The starting design is a 124-residue nanobody that the model cannot place with confidence on its target, a bacterial HTH luxR-type domain-containing protein. Every structure and binding effect here is computed, and none of these binders has been made or tested.

Target: MSIQTSQNFELGFAQTYPNFTKNLVDTCDELSFQEIKICMCIKLSYSNVQIEKQLNISASTLSNMRSSIRKKMGLSRSQNLTTTILKI

Starting nanobody: DVQLVESGGGLVQPGGSLRLSCAYSGSSSYILRMDWYRQAPGKERELVAGISRSSRTGADSTNYADSVKGRFTISRDSAKNTVYLQMNSLKPEDTAVYYCNALAFVNRLIGSYWGQGTQVTVSS

Structure prediction before any mutation:
Amino acid sequence: MSIQTSQNFELGFAQTYPNFTKNLVDTCDELSFQEIKICMCIKLSYSNVQIEKQLNISASTLSNMRSSIRKKMGLSRSQNLTTTILKI
Amino acid sequence: DVQLVESGGGLVQPGGSLRLSCAYSGSSSYILRMDWYRQAPGKERELVAGISRSSRTGADSTNYADSVKGRFTISRDSAKNTVYLQMNSLKPEDTAVYYCNALAFVNRLIGSYWGQGTQVTVSS
Repeated sequence: MSIQTSQNFELGFAQTYPNFTKNLVDTCDELSFQEIKICMCIKLSYSNVQIEKQLNISASTLSNMRSSIRKKMGLSRSQNLTTTILKI
Repeated sequence: DVQLVESGGGLVQPGGSLRLSCAYSGSSSYILRMDWYRQAPGKERELVAGISRSSRTGADSTNYADSVKGRFTISRDSAKNTVYLQMNSLKPEDTAVYYCNALAFVNRLIGSYWGQGTQVTVSS
């Protein structure tokens, strides 16, 4: 059964940043769908609390997923995830 | 929407092999990545293998769970709109329903699409 998980959030995002997701996946092809959605929220300058509400996840889940994204993207301890995402 | 159909599952003895297929179709879609997941009874779905095409090199990029590295191989045939999972040296621990997943654009919307699954049973 195919399930479409893209709704009003993804539509609004794609209208504003039509190339972001393709560029993100080109940069890092190991991101999960949830991790991609976190990156989209970061691109929109959402706070951590806003990301938690948007994705219905806990603060600890978000912290773990941000750490996973950093690892998958190969970011050093000194590199800022938000700054990196904004360049995409 | 993207439609995914898995096939190739079955009963096999330990040490045996199976090849799973995932045929995909759908209008106005652009596939970013195809993944195989599996779910054993009472456990959560876990990523097994994924394949995407690097825009930098044009070559396929693959990744695997540690538990299957060296035994499973993911590949695709774009002409047939099909992704394969070759599973060798099967173990009872590989018993699960295997699901195909596509990460795709449909009308500029990113989405995650799942097939119905195919049962793999490894039993002596």

Residues are numbered sequentially along each chain, not by an antibody scheme. Mutations are always in the nanobody, and each trial is compared with the parent, the best design so far.

## Trial 1: Positions 30 and 110

Q: Tyr30 in CDR1 and Ile110 in CDR3 have no reliable contacts. What do Y30H and I110Y do?

A: Predicted binding is reduced. The variant also lacks a dependable pose, so contacts cannot explain why.

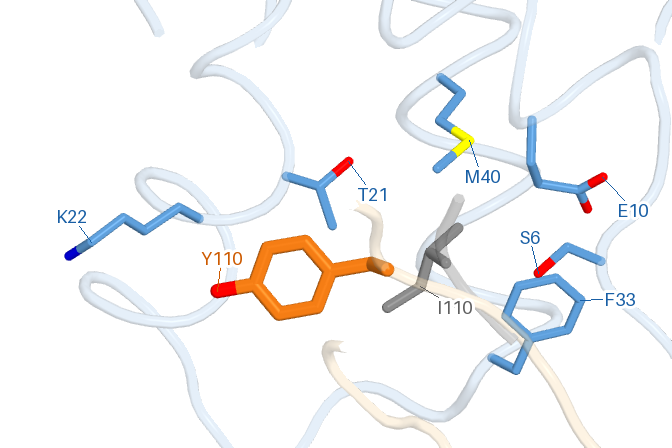
I110Y near target Thr21, Phe33 and Met40, with the old side chain gray, the new one orange and target residues blue. Dashes in these pictures mark polar contacts in a single prediction; the text counts only contacts that most of the models share.

## Trial 2: Positions 33 and 109

Q: Arg33 in CDR1 and Leu109 in CDR3 have no known partners. How do R33Y and L109I fare?

A: Computed binding goes down. Trading a charge for a ring and reshaping a hydrophobic side chain leaves the placement uncertain.

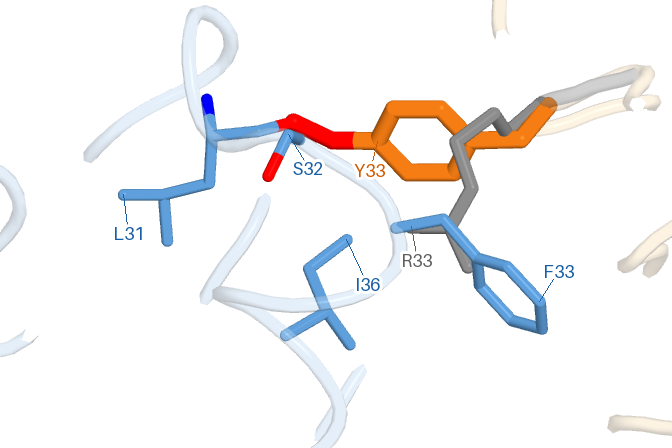
R33Y near target Leu31, Phe33 and Ile36, with the old binder laid onto the new pose.

## Trial 3: Positions 30 and 111

Q: Like Tyr30, Gly111 in CDR3 has no established contact. What follows from Y30W and G111F?

A: This variant is less likely to bind, by the model. The added aromatic bulk brings no settled interface.

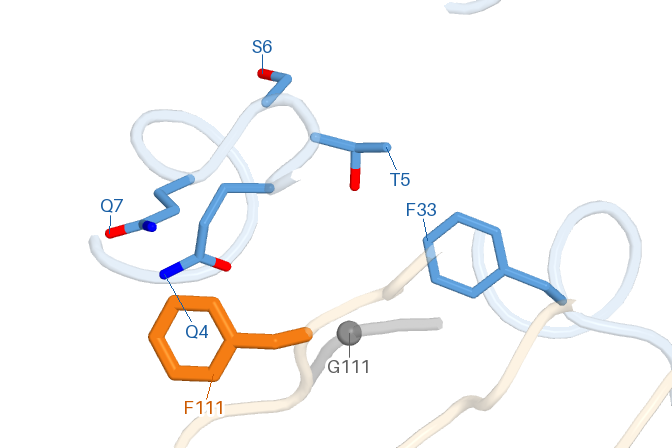
G111F near target Thr5, Ser6 and Phe33.

## Trial 4: Position 111

Q: With Gly111 still lacking a defined partner, what does G111Y do alone?

A: Predicted binding is reduced, and the pose stays unresolved. A large ring may suit this part of the loop poorly.

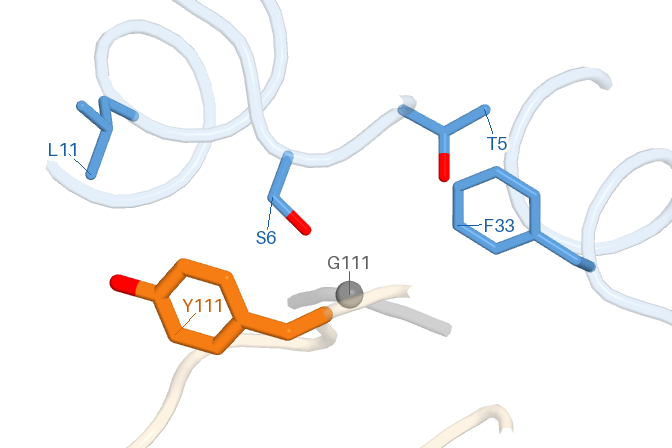
G111Y near target Ser6, Leu11 and Phe33.

## Trial 5: Positions 110 and 112

Q: Neither Ile110 nor Ser112 in CDR3 has a reliable contact. What happens with the charged replacements I110K and S112E?

A: Computed binding falls, with no trustworthy pose to show why. The starting design remains the parent.

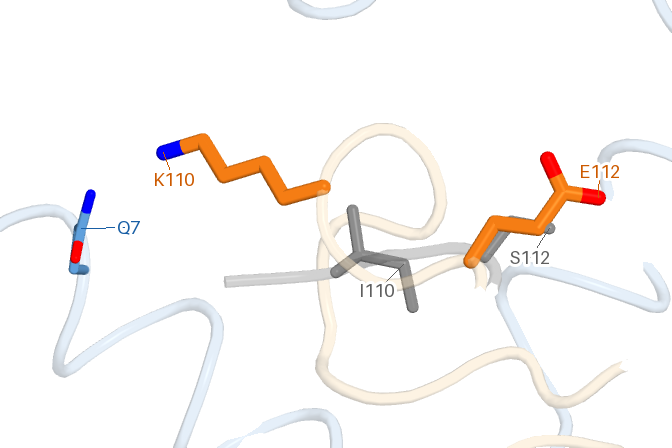
I110K and S112E with target Gln7, the old binder laid onto the new pose.

## Trial 6: Positions 33 and 103

Q: Arg33 and CDR3's Leu103 have no defined contacts. What is the effect of R33K and L103I?

A: Predicted binding is greatly improved, and a confident pose appears. Lys33 lies against target Val25 and Asp29 and hydrogen-bonds to the Asp29 backbone, while Ile103 rests on target Phe33 and Ile36. Lysine plausibly suits the acidic loop, and isoleucine the hydrophobic helix face, but their contributions cannot be separated. Both carry forward.

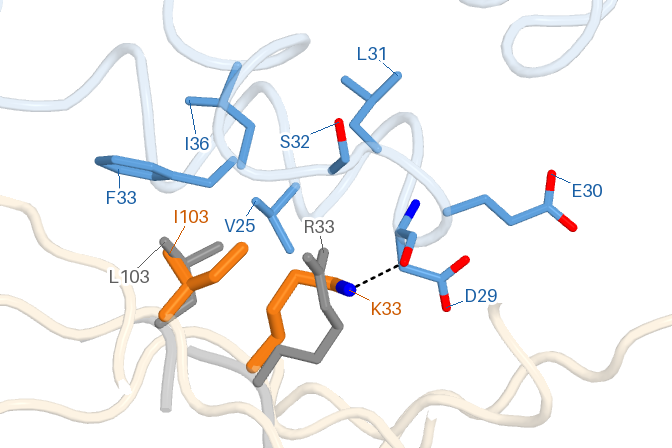
R33K and L103I near target Val25, Asp29, Phe33 and Ile36.

## Trial 7: Positions 108 and 111

Q: In CDR3, Arg108 grazes target Ala14, and Gly111 grazes target Phe33. What do R108S and G111L do?

A: The modelled interface deteriorates. Both positions keep their faint contacts, but the binder's Ile110 stops packing on target Phe33, which may explain the decline.

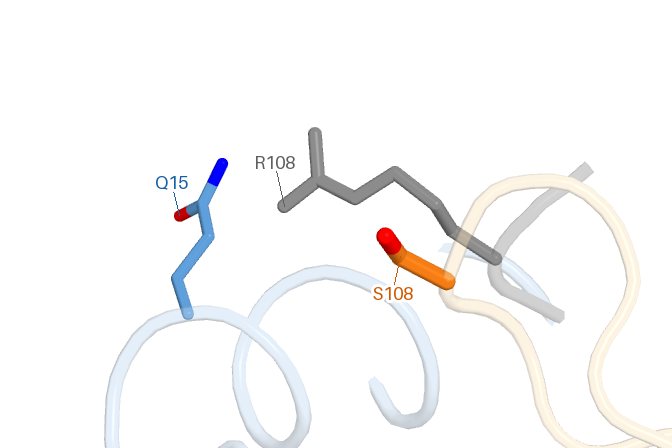
R108S near target Gln15.

## Trial 8: Positions 30 and 54

Q: Tyr30 packs against target Lys22, and Ser54 in CDR2 brushes target Asp26. How do Y30F and S54T fare?

A: Computed binding drops sharply, and the pose becomes unreliable. Either the missing tyrosine hydroxyl or threonine's extra methyl could be responsible.

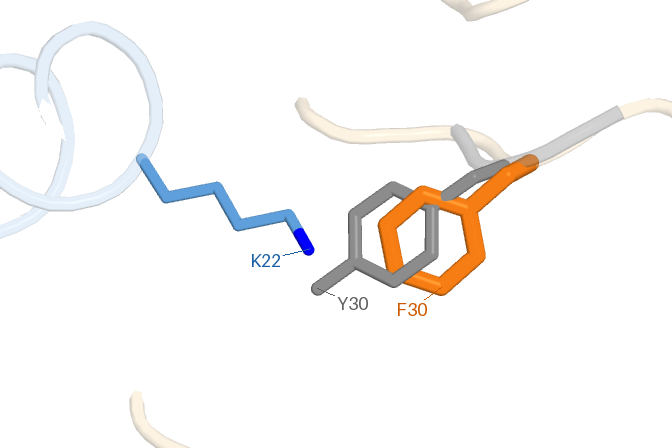
Y30F near target Lys22, with the variant laid onto the earlier design's pose.

## Trial 9: Positions 30 and 111

Q: Tyr30 rests on target Lys22, and Gly111 skims target Phe33. What comes of Y30R and G111L?

A: The variant is far less likely to bind, by the model, and has no settled placement. Arginine could repel target Lys22, although every Tyr30 replacement so far, charged or not, has come in an unfavorable pair.

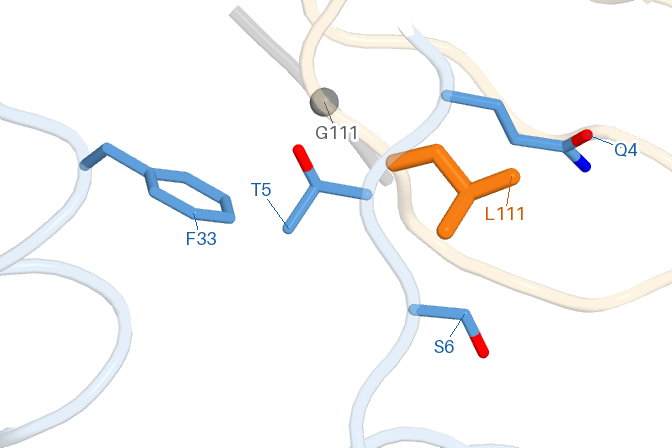
G111L near target Thr5, Ser6 and Phe33.

## Trial 10: Positions 54 and 110

Q: Ser54 brushes target Asp26, while Ile110 packs on target Glu10, Thr21 and Phe33. What do S54H and I110Y do?

A: Predicted binding is improved. His54 packs against target Asp26, and the backbone of the binder's Ser55 gains a hydrogen bond to that aspartate. Tyr110 keeps only target Thr21, and the binder's Ile103 and Phe105 leave target Ile36 and Lys22, respectively. The firmer hold on Asp26 may outweigh these losses. Both mutations enter the parent.

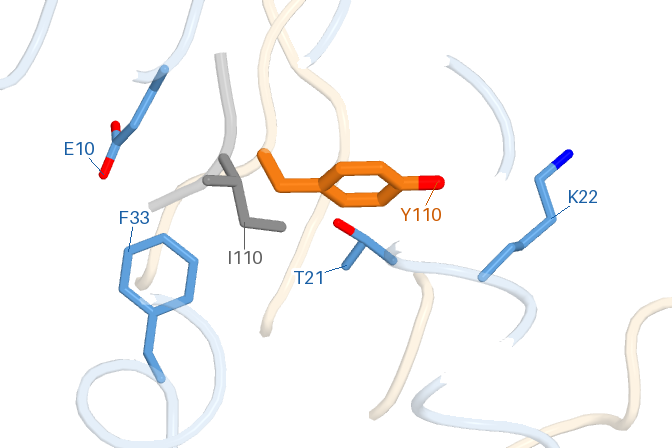
I110Y near target Glu10, Thr21 and Phe33.

## Trial 11: Positions 105 and 110

Q: Phe105 in CDR3 now has no steady contact, and Tyr110 rests on target Thr21. What follows from F105Y and Y110V?

A: Computed binding goes up. Tyr105 hydrogen-bonds to the backbone of target Lys22, and Val110 packs on target Thr21, Phe33 and Met40. The binder's Ile103 regains target Ile36, though its Leu32 leaves target Val25. The added hydroxyl and a compact fit among hydrophobic residues may both help. Both mutations are kept.

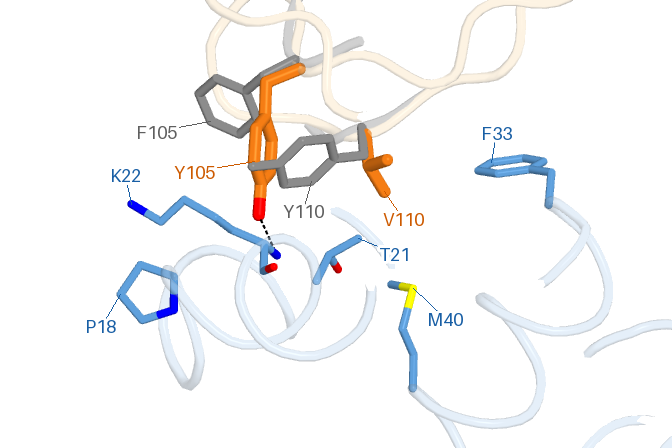
Y110V and F105Y near target Thr21, Lys22, Phe33 and Met40.

## Trial 12: Positions 32 and 108

Q: Leu32 in CDR1 packs on target Lys22, and Arg108 lightly touches target Ala14 and Pro18. How do L32S and R108S fare?

A: The modelled interface deteriorates badly, even though the binder's Tyr105 gains packing on target Thr21 and Lys22. Ser32 only grazes target Val25, and Ser108 target Ala14. Losing leucine's cover over the lysine's hydrocarbon stem is a plausible cause, though R108S may contribute.

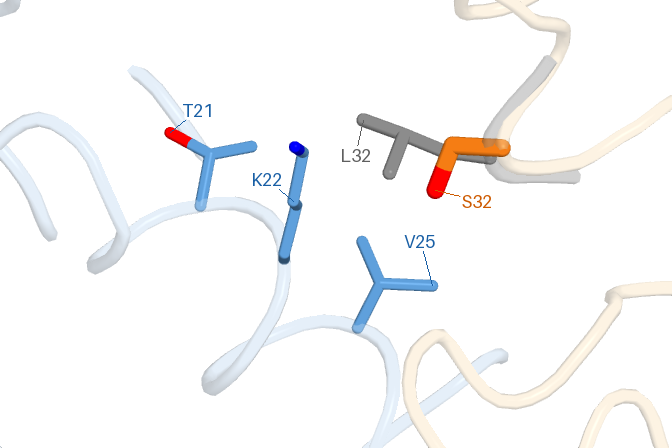
L32S near target Thr21, Lys22 and Val25.

## Trial 13: Positions 52 and 56

Q: In CDR2, Ser52 skims target Val25 and Asp29, and Arg56 hydrogen-bonds to target Asn23. What do S52Y and R56S do?

A: Predicted binding is greatly reduced, and no dependable pose remains. Tyrosine may crowd the interface, and serine is probably too short to reach target Asn23.

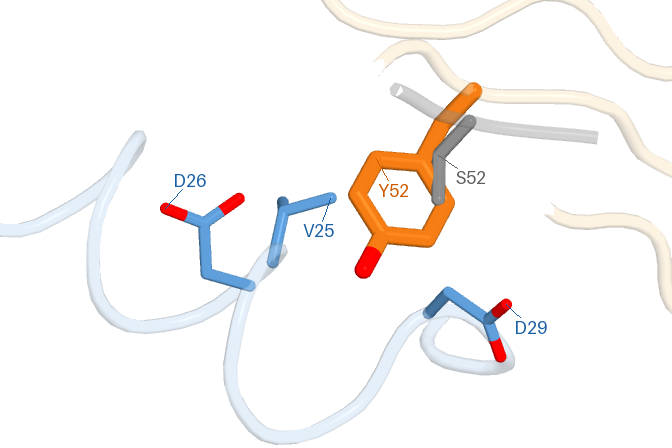
S52Y near target Val25, Asp26 and Asp29.

## Trial 14: Positions 55 and 103

Q: Ser55 in CDR2 packs on target Lys22 and bonds to target Asp26 through both backbone and side chain. Ile103 covers target Phe33 and Ile36. What happens with S55V and I103V?

A: Computed binding falls steeply, and the placement becomes uncertain. Valine removes the hydroxyl at 55 and shortens the hydrophobic reach at 103, and either could matter.

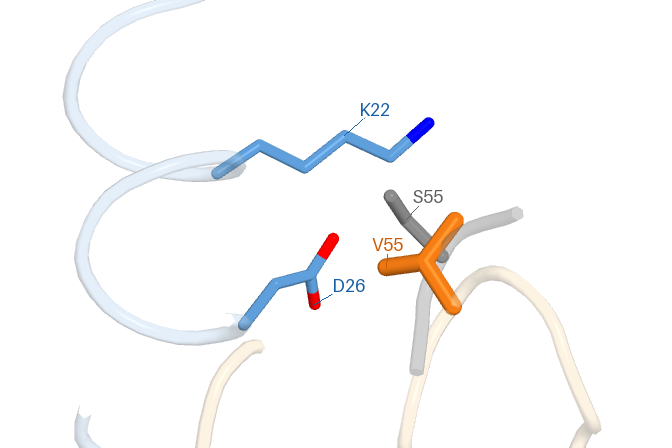
S55V near target Lys22 and Asp26.

## Trial 15: Position 52

Q: Ser52 makes only glancing contact with target Val25 and Asp29. What does S52G do?

A: The design is less likely to bind, by the model. Gly52 still grazes target Asp29, and the binder's Leu32 regains target Val25. These shifts explain little, but glycine may loosen CDR2.

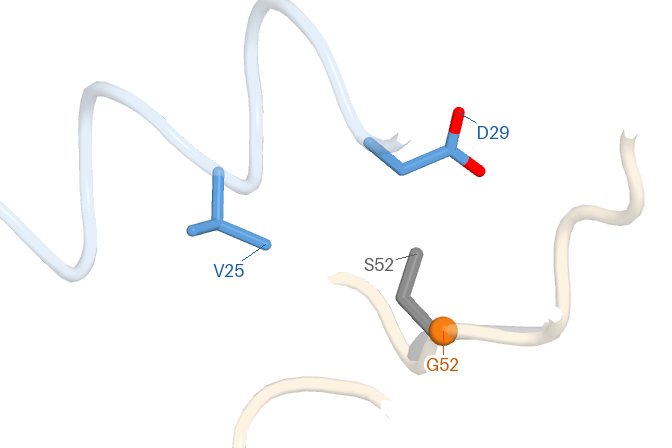
S52G near target Val25 and Asp29.

## Trial 16: Position 111

Q: Gly111 brushes target Phe33. What does G111L do alone in this parent?

A: The modelled interface improves, although Leu111 itself only brushes target Phe33. The binder's Tyr105 gains packing on target Thr21, and its Val110 trades target Phe33 and Met40 for a hydrogen bond from its own backbone to target Lys37. Leucine probably acts by reshaping CDR3. Its earlier results involved other mutations and a different parent. G111L carries forward.

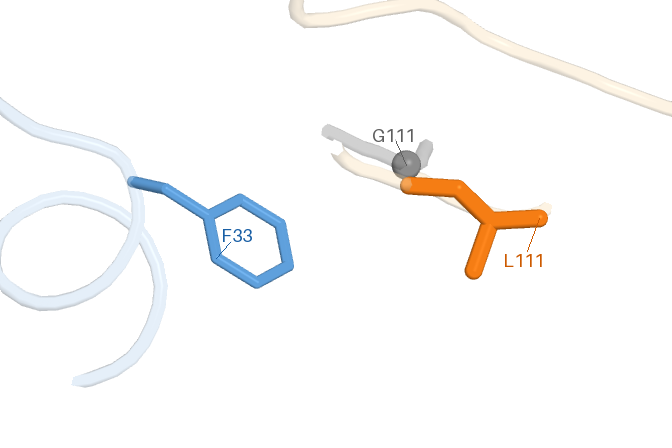
G111L near target Phe33.

## Trial 17: Position 55

Q: Ser55 lies against target Lys22 and hydrogen-bonds twice to target Asp26. What is the effect of S55K?

A: Predicted binding is greatly reduced, and the model loses confidence in the pose. Lysine could in principle pair with aspartate, but like valine it is larger than serine and lacks a hydroxyl. The site seems to need a small hydrogen-bond donor.

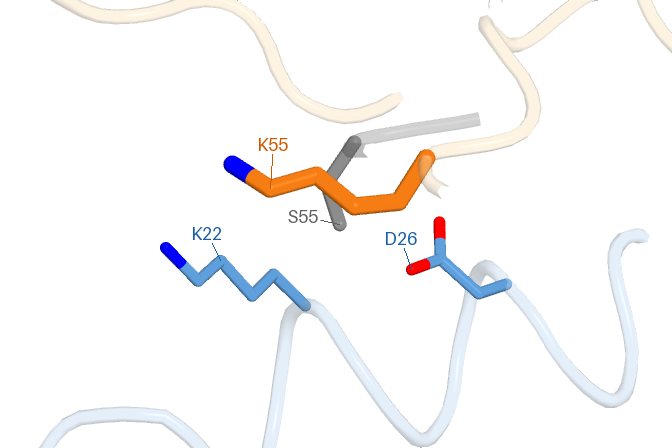
S55K near target Lys22 and Asp26, with the variant laid onto the earlier design's pose.

## Trial 18: Positions 105 and 108

Q: Tyr105 packs on target Thr21 and Lys22 and hydrogen-bonds to the backbones of target Pro18 and Lys22. Arg108 rests on target Ala14. How do Y105F and R108S fare?

A: Computed binding goes down. Phe105 keeps the packing but loses both bonds, and Ser108 merely skims target Glu10, Leu11 and Ala14. The binder's Tyr30 gains target Lys22, while its Lys33 leaves target Val25. Both the lost hydroxyl and the shorter side chain at 108 may be costly.

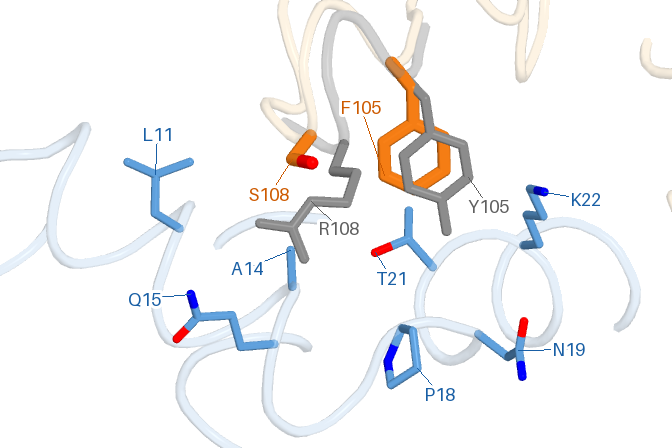
Y105F and R108S near target Ala14, Pro18, Thr21 and Lys22.

## Trial 19: Positions 105 and 107

Q: Tyr105 has the same packing and bonds, while Asn107 in CDR3 has no steady partner. What do Y105F and N107S do?

A: Predicted binding is reduced. Phe105 again packs without hydrogen bonds, Ser107 grazes target Leu11, and the binder's Tyr30 gains target Lys22. Two declines sharing Y105F point to the hydroxyl, though neither isolates it.

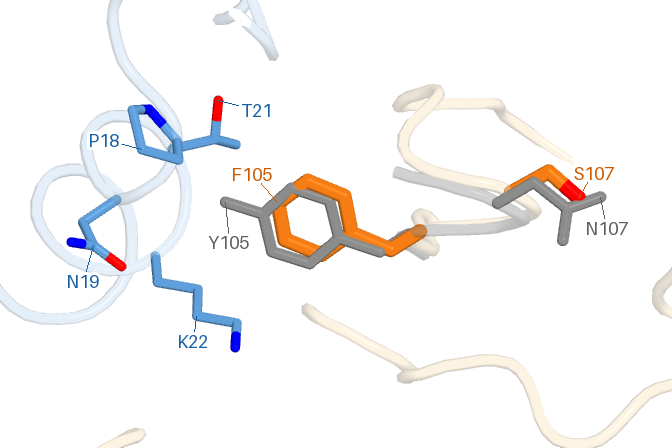
Y105F and N107S near target Pro18, Thr21 and Lys22.

## What this target wants

The best design comes from trial 16 and carries R33K, S54H, L103I, F105Y, I110V and G111L. It has a confident modelled interface and is far more likely to bind than the start, by the model.

Final nanobody: DVQLVESGGGLVQPGGSLRLSCAYSGSSSYILKMDWYRQAPGKERELVAGISRHSRTGADSTNYADSVKGRFTISRDSAKNTVYLQMNSLKPEDTAVYYCNAIAYVNRLVLSYWGQGTQVTVSS

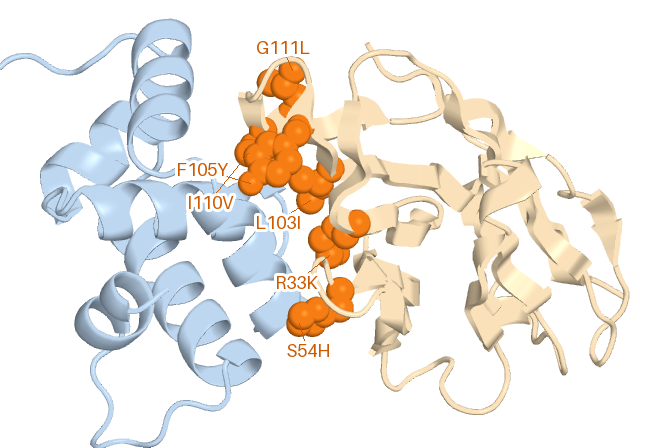
The final complex, with the target pale blue, the binder pale orange and side chains that differ from the start as orange spheres.

The predictions favor polar partners for the target's acidic residues. Target Asp26 takes a small hydroxyl side chain at binder position 55, with His54 packed alongside. Target Asp29 bonds to Lys33 and to the framework's Ser61 and Asn63. Nearby, a long donor, Arg56, reaches target Asn23.

Elsewhere they favor close packing. Target Thr21 and Lys22 take the binder's Leu32 and Tyr105, whose hydroxyl can also bond to the target backbone. Target Phe33 and Ile36 take the branched, hydrophobic Ile103, with Ser112 also against Phe33. The binder's Arg108 covers target Ala14, and its Leu109 covers target Glu10 and Leu11. A compact Val110 lies on target Thr21, while Leu111 seems to help through loop shape.

The clearest changes to avoid, each tried alone, are lysine at 55, glycine at 52 and, in the starting design, tyrosine at 111. Paired mutations also caution against replacing Tyr30, shortening Leu32, Arg56, Ile103 or Arg108, and removing the hydroxyl of Tyr105.